# Side-chain replacements in a minibinder against a Pam3 gp18 domain protein

Target sequence: MRYVIPLTPEPQRFSIVLAGRELLLAVRWMDAPEGGWLLDMADAEGVPLVSGIPLVAGCDLLEPYAYLGLGGALLLSGDEPPSPDTLGRGVDLLFEVADHG

Starting binder sequence: LPVSEENKRTFRNAVKRIEEENLLQETVYIVMTKEEMEALLRYAIKRYGKKYDITAEFVPGGGFVQIRFRRNPWFQ

Predicted structure:
């Protein structure tokens, strides 16, 4: 199952329930030569879990953080990282959960 | 239709964040059915509707429901 996480092409914060776990997500832009969109994650109490995850295509963004046990993968749609104009506007953030039946 | 305790806690956390950070609104995304969304919205309006304007709608292309709590400027 793949679920679209609805983003806009702007810095934003919201809470979201992923696989039964409430998280606070923040998306921010790092204006630097190697910069781009970054994802920060905190628990329901606001305690940081991971900060500065680059939104890149072609991989599970949570793979380095498997110890968090978030119950799924975070992916970008397509093969290109989001630009300042394309986040949520052609480049979507997806939550993928394995079908357990 | 009963509302899950997990969803009730998520709403308490959202309201807590609005109050503690003095926010105008808070947005929550949860995957649920239409029936669950309607039950949850009725619960939320009954519990919080005096102080907050609460809306819920399905996100296009996904299974998420977007729930928004907006501070009602006329609350007492």
């Amino acid at each position: 199952m793949r679920y679209v996480i609805p983003l806009t092409p702007e810095p934003q914060r919201f809470s979201i329930v992923l696989a039964g776990r409430e998280l606070l997500l923040a998306v921010r832009w790092m204006d630097a030569p190697e910069g781009g969109w970054l994802l920060d994650m905190a628990d329901a109490e606001g305690v940081p879990l991971v900060s500065g995850i680059p939104l890149v295509a072609g991989c599970d963004l949570l793979e380095p953080y498997a110890y968090l046990g978030l119950g799924g993968a975070l992916l970008l749609s397509g093969d290109e990282p989001p630009s300042p104009d394309t986040l949520g506007r052609g480049v979507d953030l997806l939550f993928e959960v394995a079908d357990h039946g | 239709l009963p509302v899950s305790e997990e969803n009730k806690r998520t709403f308490r956390n959202a309201v807590k964040r609005i109050e503690e950070e003095n926010l105008l609104q808070e947005t929550v995304y949860i995957v649920m059915t239409k029936e669950e969304m309607e039950a949850l919205l009725r619960y939320a309006i009954k519990r919080y509707g005096k102080k907050y304007d609460i809306t819920a709608e399905f996100v296009p292309g996904g299974g998420f429901v977007q729930i928004r709590f907006r501070r009602n400027p006329w609350f007492q």

The target was a cyanophage baseplate Pam3 plug gp18 domain-containing protein from Desulfovibrionales, possibly one domain of it, and the binder was a 76-residue miniprotein. All structures and binding outcomes here were predicted by computation, not measured.

The site centred on the target strand from Arg13 to Leu18. The binder's first strand paired with it through backbone hydrogen bonds from Thr27 and Tyr29 to target Ser15 and Val17. The binder's first helix reached target Arg13, Glu22 and Leu24, while binder Phe64 lay against a hydrophobic patch of target Tyr3, Val4, Ile16 and Leu18.

Each trial altered the best binder so far, called the working design, and was compared with it. Residues below belong to the binder unless marked as the target's.

## 1. Ile30 to Lys

Replacing Ile30 with Lys was predicted to destabilize the complex. Both side chains reached from the first strand to target Val17, but a flexible, charged lysine was probably a poorer partner for that nonpolar residue. A new salt bridge between Arg9 and target Glu45 did not compensate.

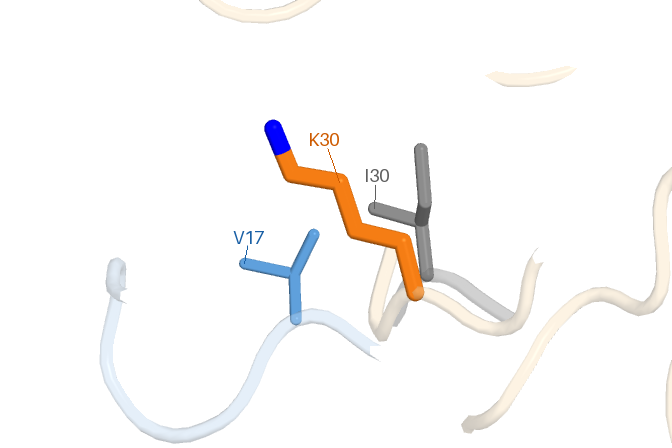
Ile30 to Lys beside target Val17, with the old side chain gray, the new one orange and target residues blue. Each close-up shows one of several predicted models, with close polar atoms joined by dashes; the text follows the consensus of the predictions, so the two can differ.

## 2. Thr10 to Ile, Gly63 to Asn

With Thr10 changed to Ile and Gly63 to Asn, the modelled interface improved. Ile10, in the first helix, kept the contact with target Glu22, and loop residue Asn63 rested against target Tyr3, which glycine had only grazed. Arg9 also gained a salt bridge to target Glu22, and Phe64 reached target Pro6. Both replacements were carried forward, their separate contributions unknown.

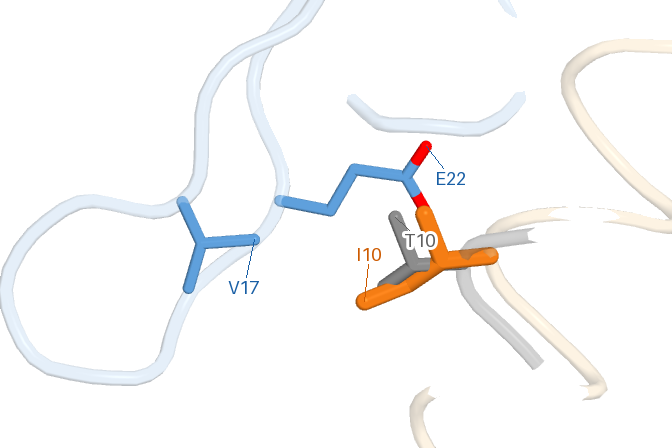
Thr10 to Ile, with target Val17 and Glu22.

## 3. Glu6, Asn13 and Glu26 to Asp

A variant with Asp in place of Glu6, Asn13 and Glu26 was predicted to bind worse. Asp13 exchanged a hydrogen bond to target Glu22 for a probably repulsive pairing of negative charges. The shorter Asp26 lost the salt bridge to target Arg13, and Asp6 lost a marginal contact with target Gly20.

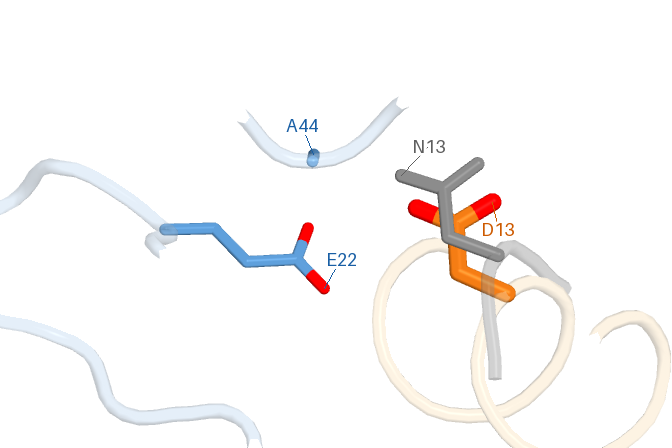
Asn13 to Asp, with target Glu22 and Ala44.

## 4. Glu26 to Tyr

Changing Glu26 to Tyr was predicted to stabilize the complex. This first-strand position gave up its salt bridge to target Arg13, but the tyrosine lay against target Phe14 and Ser15 and hydrogen-bonded to the latter. Val28 also met target Ser15, while Thr27 lost touch with target Phe14. Covering the strand apparently mattered more than the charge pair, and Tyr26 entered the working design.

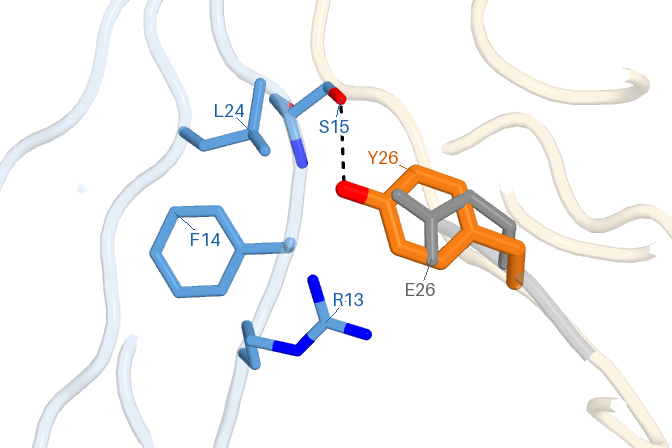
Glu26 to Tyr, with target Arg13, Phe14, Ser15 and Leu24.

## 5. Tyr26 to Trp, Thr27 to Ile, Arg71 to Lys

Together, Tyr26 to Trp, Thr27 to Ile and Arg71 to Lys made binding more likely, by the model. The larger Trp26 ring extended to target Arg13 while keeping contact with target Phe14 and a hydrogen bond to target Ser15. Ile27 preserved the backbone pairing and regained target Phe14. Position 71 made no lasting contact in either form, so the strand replacements were the likelier cause. All three were kept.

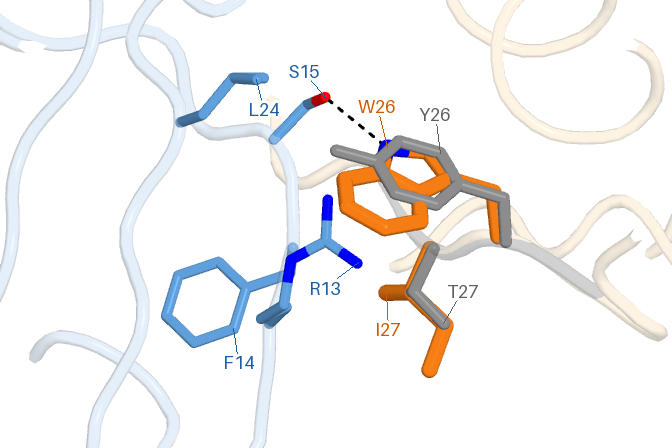
Tyr26 to Trp and Thr27 to Ile, with target Arg13, Phe14 and Ser15.

## 6. Val28 to Ser

The modelled interface deteriorated when Val28 became Ser. Valine had rested against target Ser15, and serine hydrogen-bonded to it instead. That bond may have gained little over bonding to water, and serine also favors strand structure less than valine does.

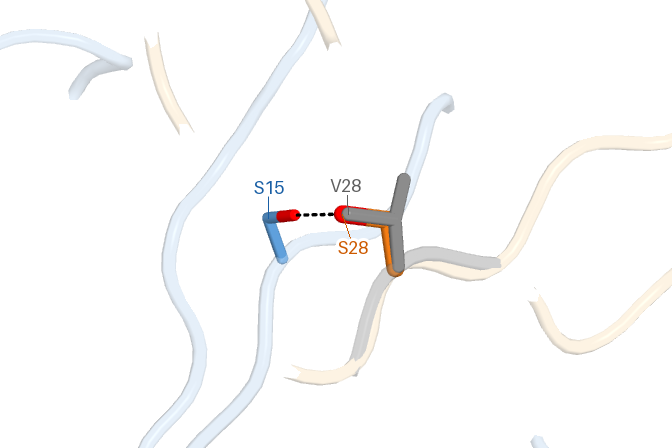
Val28 to Ser, with target Ser15.

## 7. Ile10 to Val, Trp26 to Arg

Replacing Ile10 with Val and Trp26 with Arg gave worse predicted binding. Val10 still touched target Glu22. Arg26 hydrogen-bonded to target Ser15 and the backbone of target Phe14, but brought a positive charge near target Arg13, a plausible source of the loss.

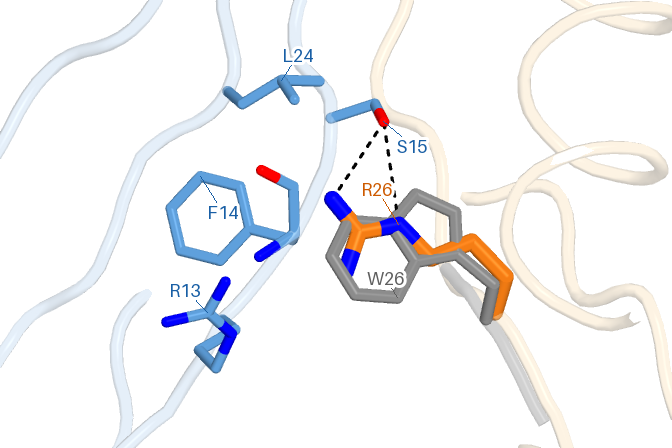
Trp26 to Arg, with target Arg13, Phe14 and Ser15.

## 8. Arg17 and Phe64 to Met

With Met replacing both Arg17 and Phe64, the design was less likely to bind, by the model. In the helix, Met17 stayed against target Leu24 but lost arginine's hydrogen bonds to target Ser15 and the backbone of target Ala44. In the third strand, Met64 retained target Tyr3 and Ile16 but not target Val4 or Pro6. Either loss could have been responsible.

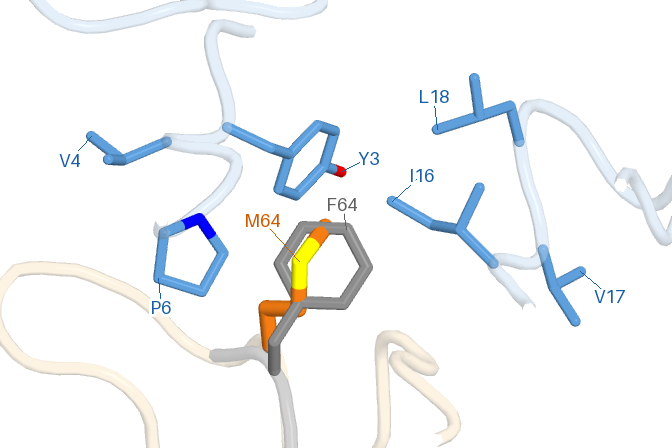
Phe64 to Met, with target Tyr3, Val4, Pro6 and Ile16.

## 9. Ile10 to Met, Phe64 to Val

Ile10 to Met combined with Phe64 to Val was predicted to destabilize the complex greatly. Met10 maintained the contact with target Glu22, whereas Val64 reached only target Tyr3, suggesting that it was too small to span the hydrophobic patch. Ile27 also parted from target Phe14.

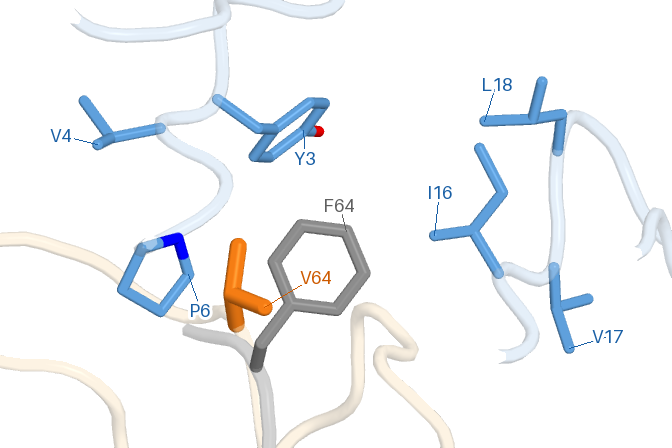
Phe64 to Val, with target Tyr3, Val4, Pro6 and Ile16.

## 10. Val59 to Phe

The Val59 to Phe variant was predicted to bind worse. This loop position touched target Pro6 before and after, so the larger ring found no new partner. The contacts did not explain the decline.

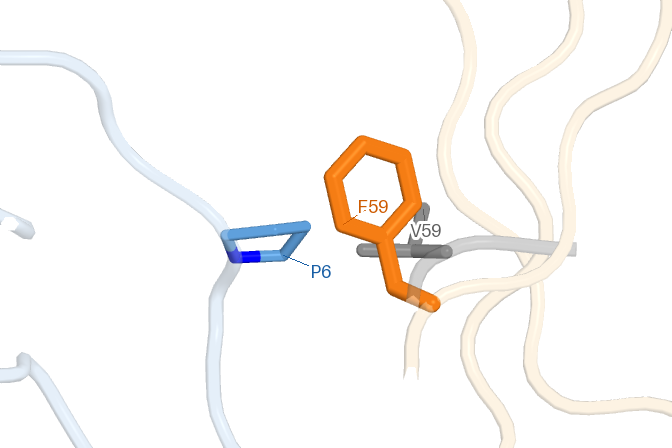
Val59 to Phe, with target Pro6.

## 11. Ile10 to Arg, Ile27 to Glu

Changing Ile10 to Arg and Ile27 to Glu left predicted binding about the same. Arg10 kept target Glu22, added target Val17 and hydrogen-bonded to the backbone of target Gly20. Glu27 held the strand pairing but lost target Phe14. Gain and loss may have cancelled, and neither replacement was adopted.

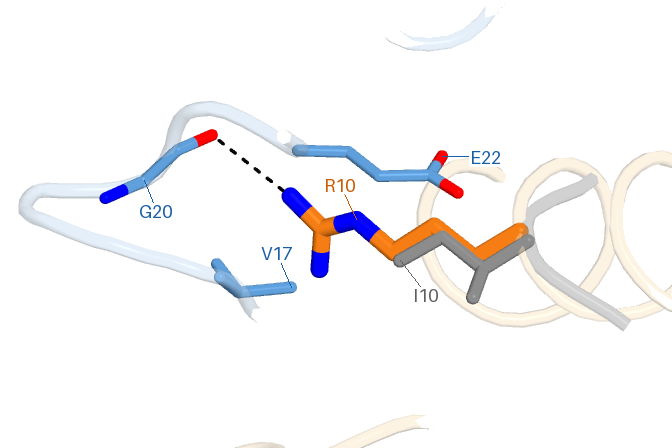
Ile10 to Arg, with target Val17, Gly20 and Glu22.

## 12. Trp26 to Lys

When Trp26 became Lys, the modelled interface deteriorated sharply. Lysine kept a hydrogen bond to target Ser15 but none of the ring's close fit along target Arg13, Phe14 and Ser15. Arg9 gained a salt bridge to target Glu22 without offsetting this. The single replacement suggested that a hydrogen bond could not stand in for the broad aromatic surface.

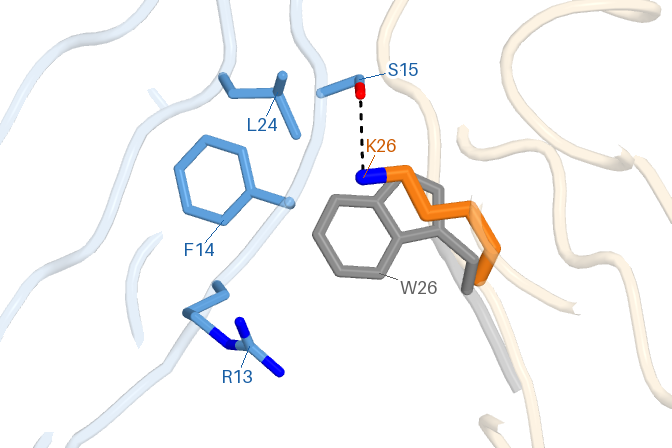
Trp26 to Lys, with target Arg13, Phe14 and Ser15.

## 13. Phe64 to Ser

Replacing Phe64 with Ser made the design far less likely to bind, by the model. The small polar side chain retained target Tyr3 but lost target Val4, Pro6 and Ile16. With nothing else changed, the result pointed to coverage of this patch as a major support of the interface.

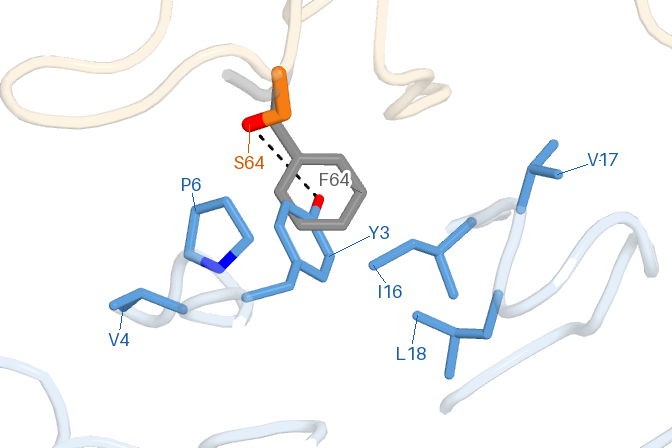
Phe64 to Ser, with target Tyr3, Val4, Pro6 and Ile16.

## 14. Trp26 to His, Tyr29 to Asp

Predicted binding was much worse with Trp26 changed to His and Tyr29 to Asp. The variant could not be placed reliably on the target, so its contacts were unknown. Tyr29 had lain among target Pro6, Phe14 and Ile16, nonpolar surroundings that would probably disfavor aspartate, although the smaller ring at position 26 may also have contributed.

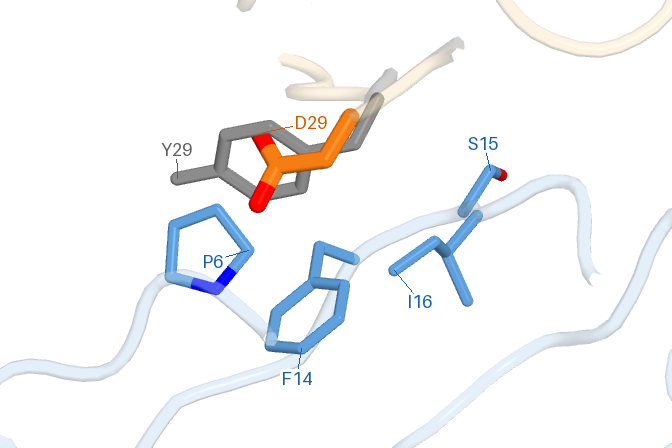
Tyr29 to Asp, superimposed on the earlier design's pose, with target Pro6, Phe14, Ser15 and Ile16.

## 15. Arg17 to Gln, Trp26 to Gly

Arg17 to Gln with Trp26 to Gly was predicted to destabilize the complex severely. Gln17 retained target Leu24 and Ala44 but lost the hydrogen bond to target Ser15. Gly26 made no persistent contact, and removal of the ring was probably the larger cost. New contacts from Ile10, Asn13 and Leu23 did not make up for these losses.

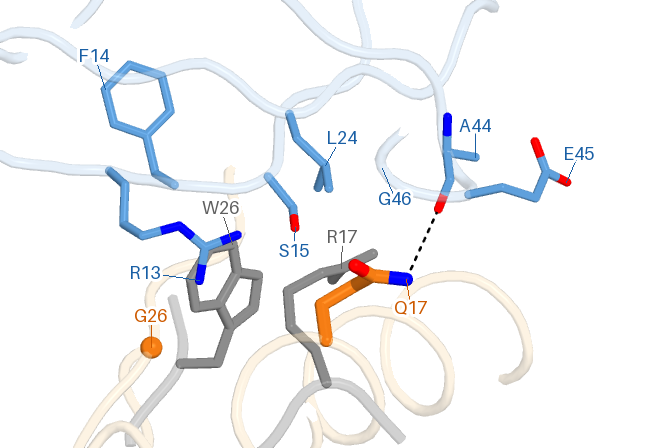
Arg17 to Gln and Trp26 to Gly, with target Arg13, Phe14, Ser15, Leu24 and Ala44.

## 16. Trp26 to Ser, Ile27 to Tyr, Phe64 to Val

The combination of Trp26 to Ser, Ile27 to Tyr and Phe64 to Val was far less likely to bind, by the model. No dependable arrangement of the complex emerged. Losing the rings that had covered the target strand and the hydrophobic patch was a likely cause, while the effect of Tyr27 remained unresolved.

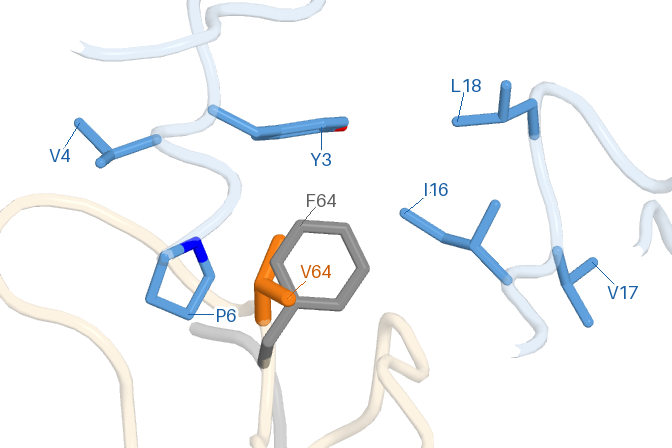
Phe64 to Val, with target Tyr3, Val4, Pro6 and Ile16.

## 17. Ile10 to Val, Trp26 to Gln, Asn63 to Ser

After Ile10 to Val, Trp26 to Gln and Asn63 to Ser, the modelled interface deteriorated. Val10 still met target Glu22, and position 63, no longer in steady contact in the working design, gained none. Gln26 kept only the hydrogen bond to target Ser15. The decline was smaller than with Lys26, perhaps because glutamine is neutral, though the accompanying replacements clouded that comparison.

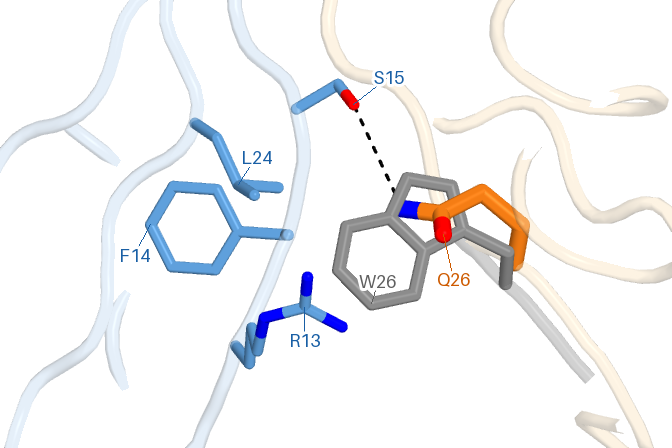
Trp26 to Gln, with target Arg13, Phe14 and Ser15.

## Final design and target preferences

The best design came from trial 5 and carried Ile10, Trp26, Ile27, Asn63 and Lys71. It was predicted to bind far better than the starting binder, and its interface was modelled with confidence.

Final binder sequence: LPVSEENKRIFRNAVKRIEEENLLQWIVYIVMTKEEMEALLRYAIKRYGKKYDITAEFVPGGNFVQIRFRKNPWFQ

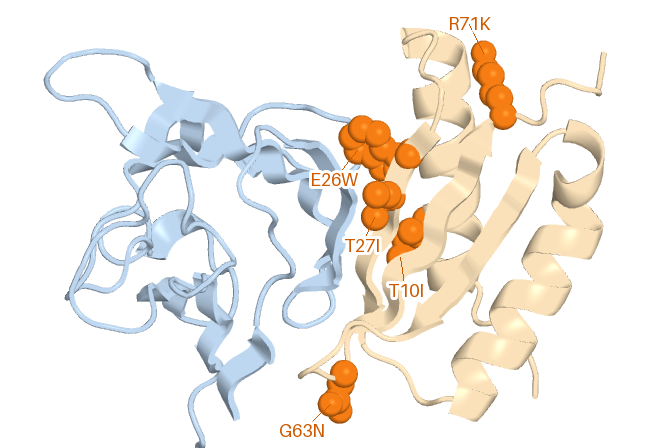
The final complex, with the target pale blue, the binder pale orange and side chains that differ from the start as orange spheres.

The predictions favored a binder strand paired with target Ser15 and Val17 and reinforced by large aromatic side chains. Position 26 did well with Tyr or Trp lying along target Phe14 and Ser15, and position 64 with Phe spanning target Tyr3, Val4, Pro6 and Ile16. Tyr29 appeared to serve similarly, although it was never replaced alone.

Around these rings, the preferred design had branched nonpolar residues at positions 27, 28, 30 and 59. Its helix supplied polar partners, with Asn13 bonding to target Glu22, Arg17 to target Ser15 and Ala44, and Glu21 to target Arg13. Position 10 reached target Glu22 with every side chain tried.

The predictions argued against small or flexible substitutes for the rings, polar residues at positions 28 and 30, and extra bulk at position 59. Less directly, they also disfavored adding like charges beside target Arg13 or Glu22.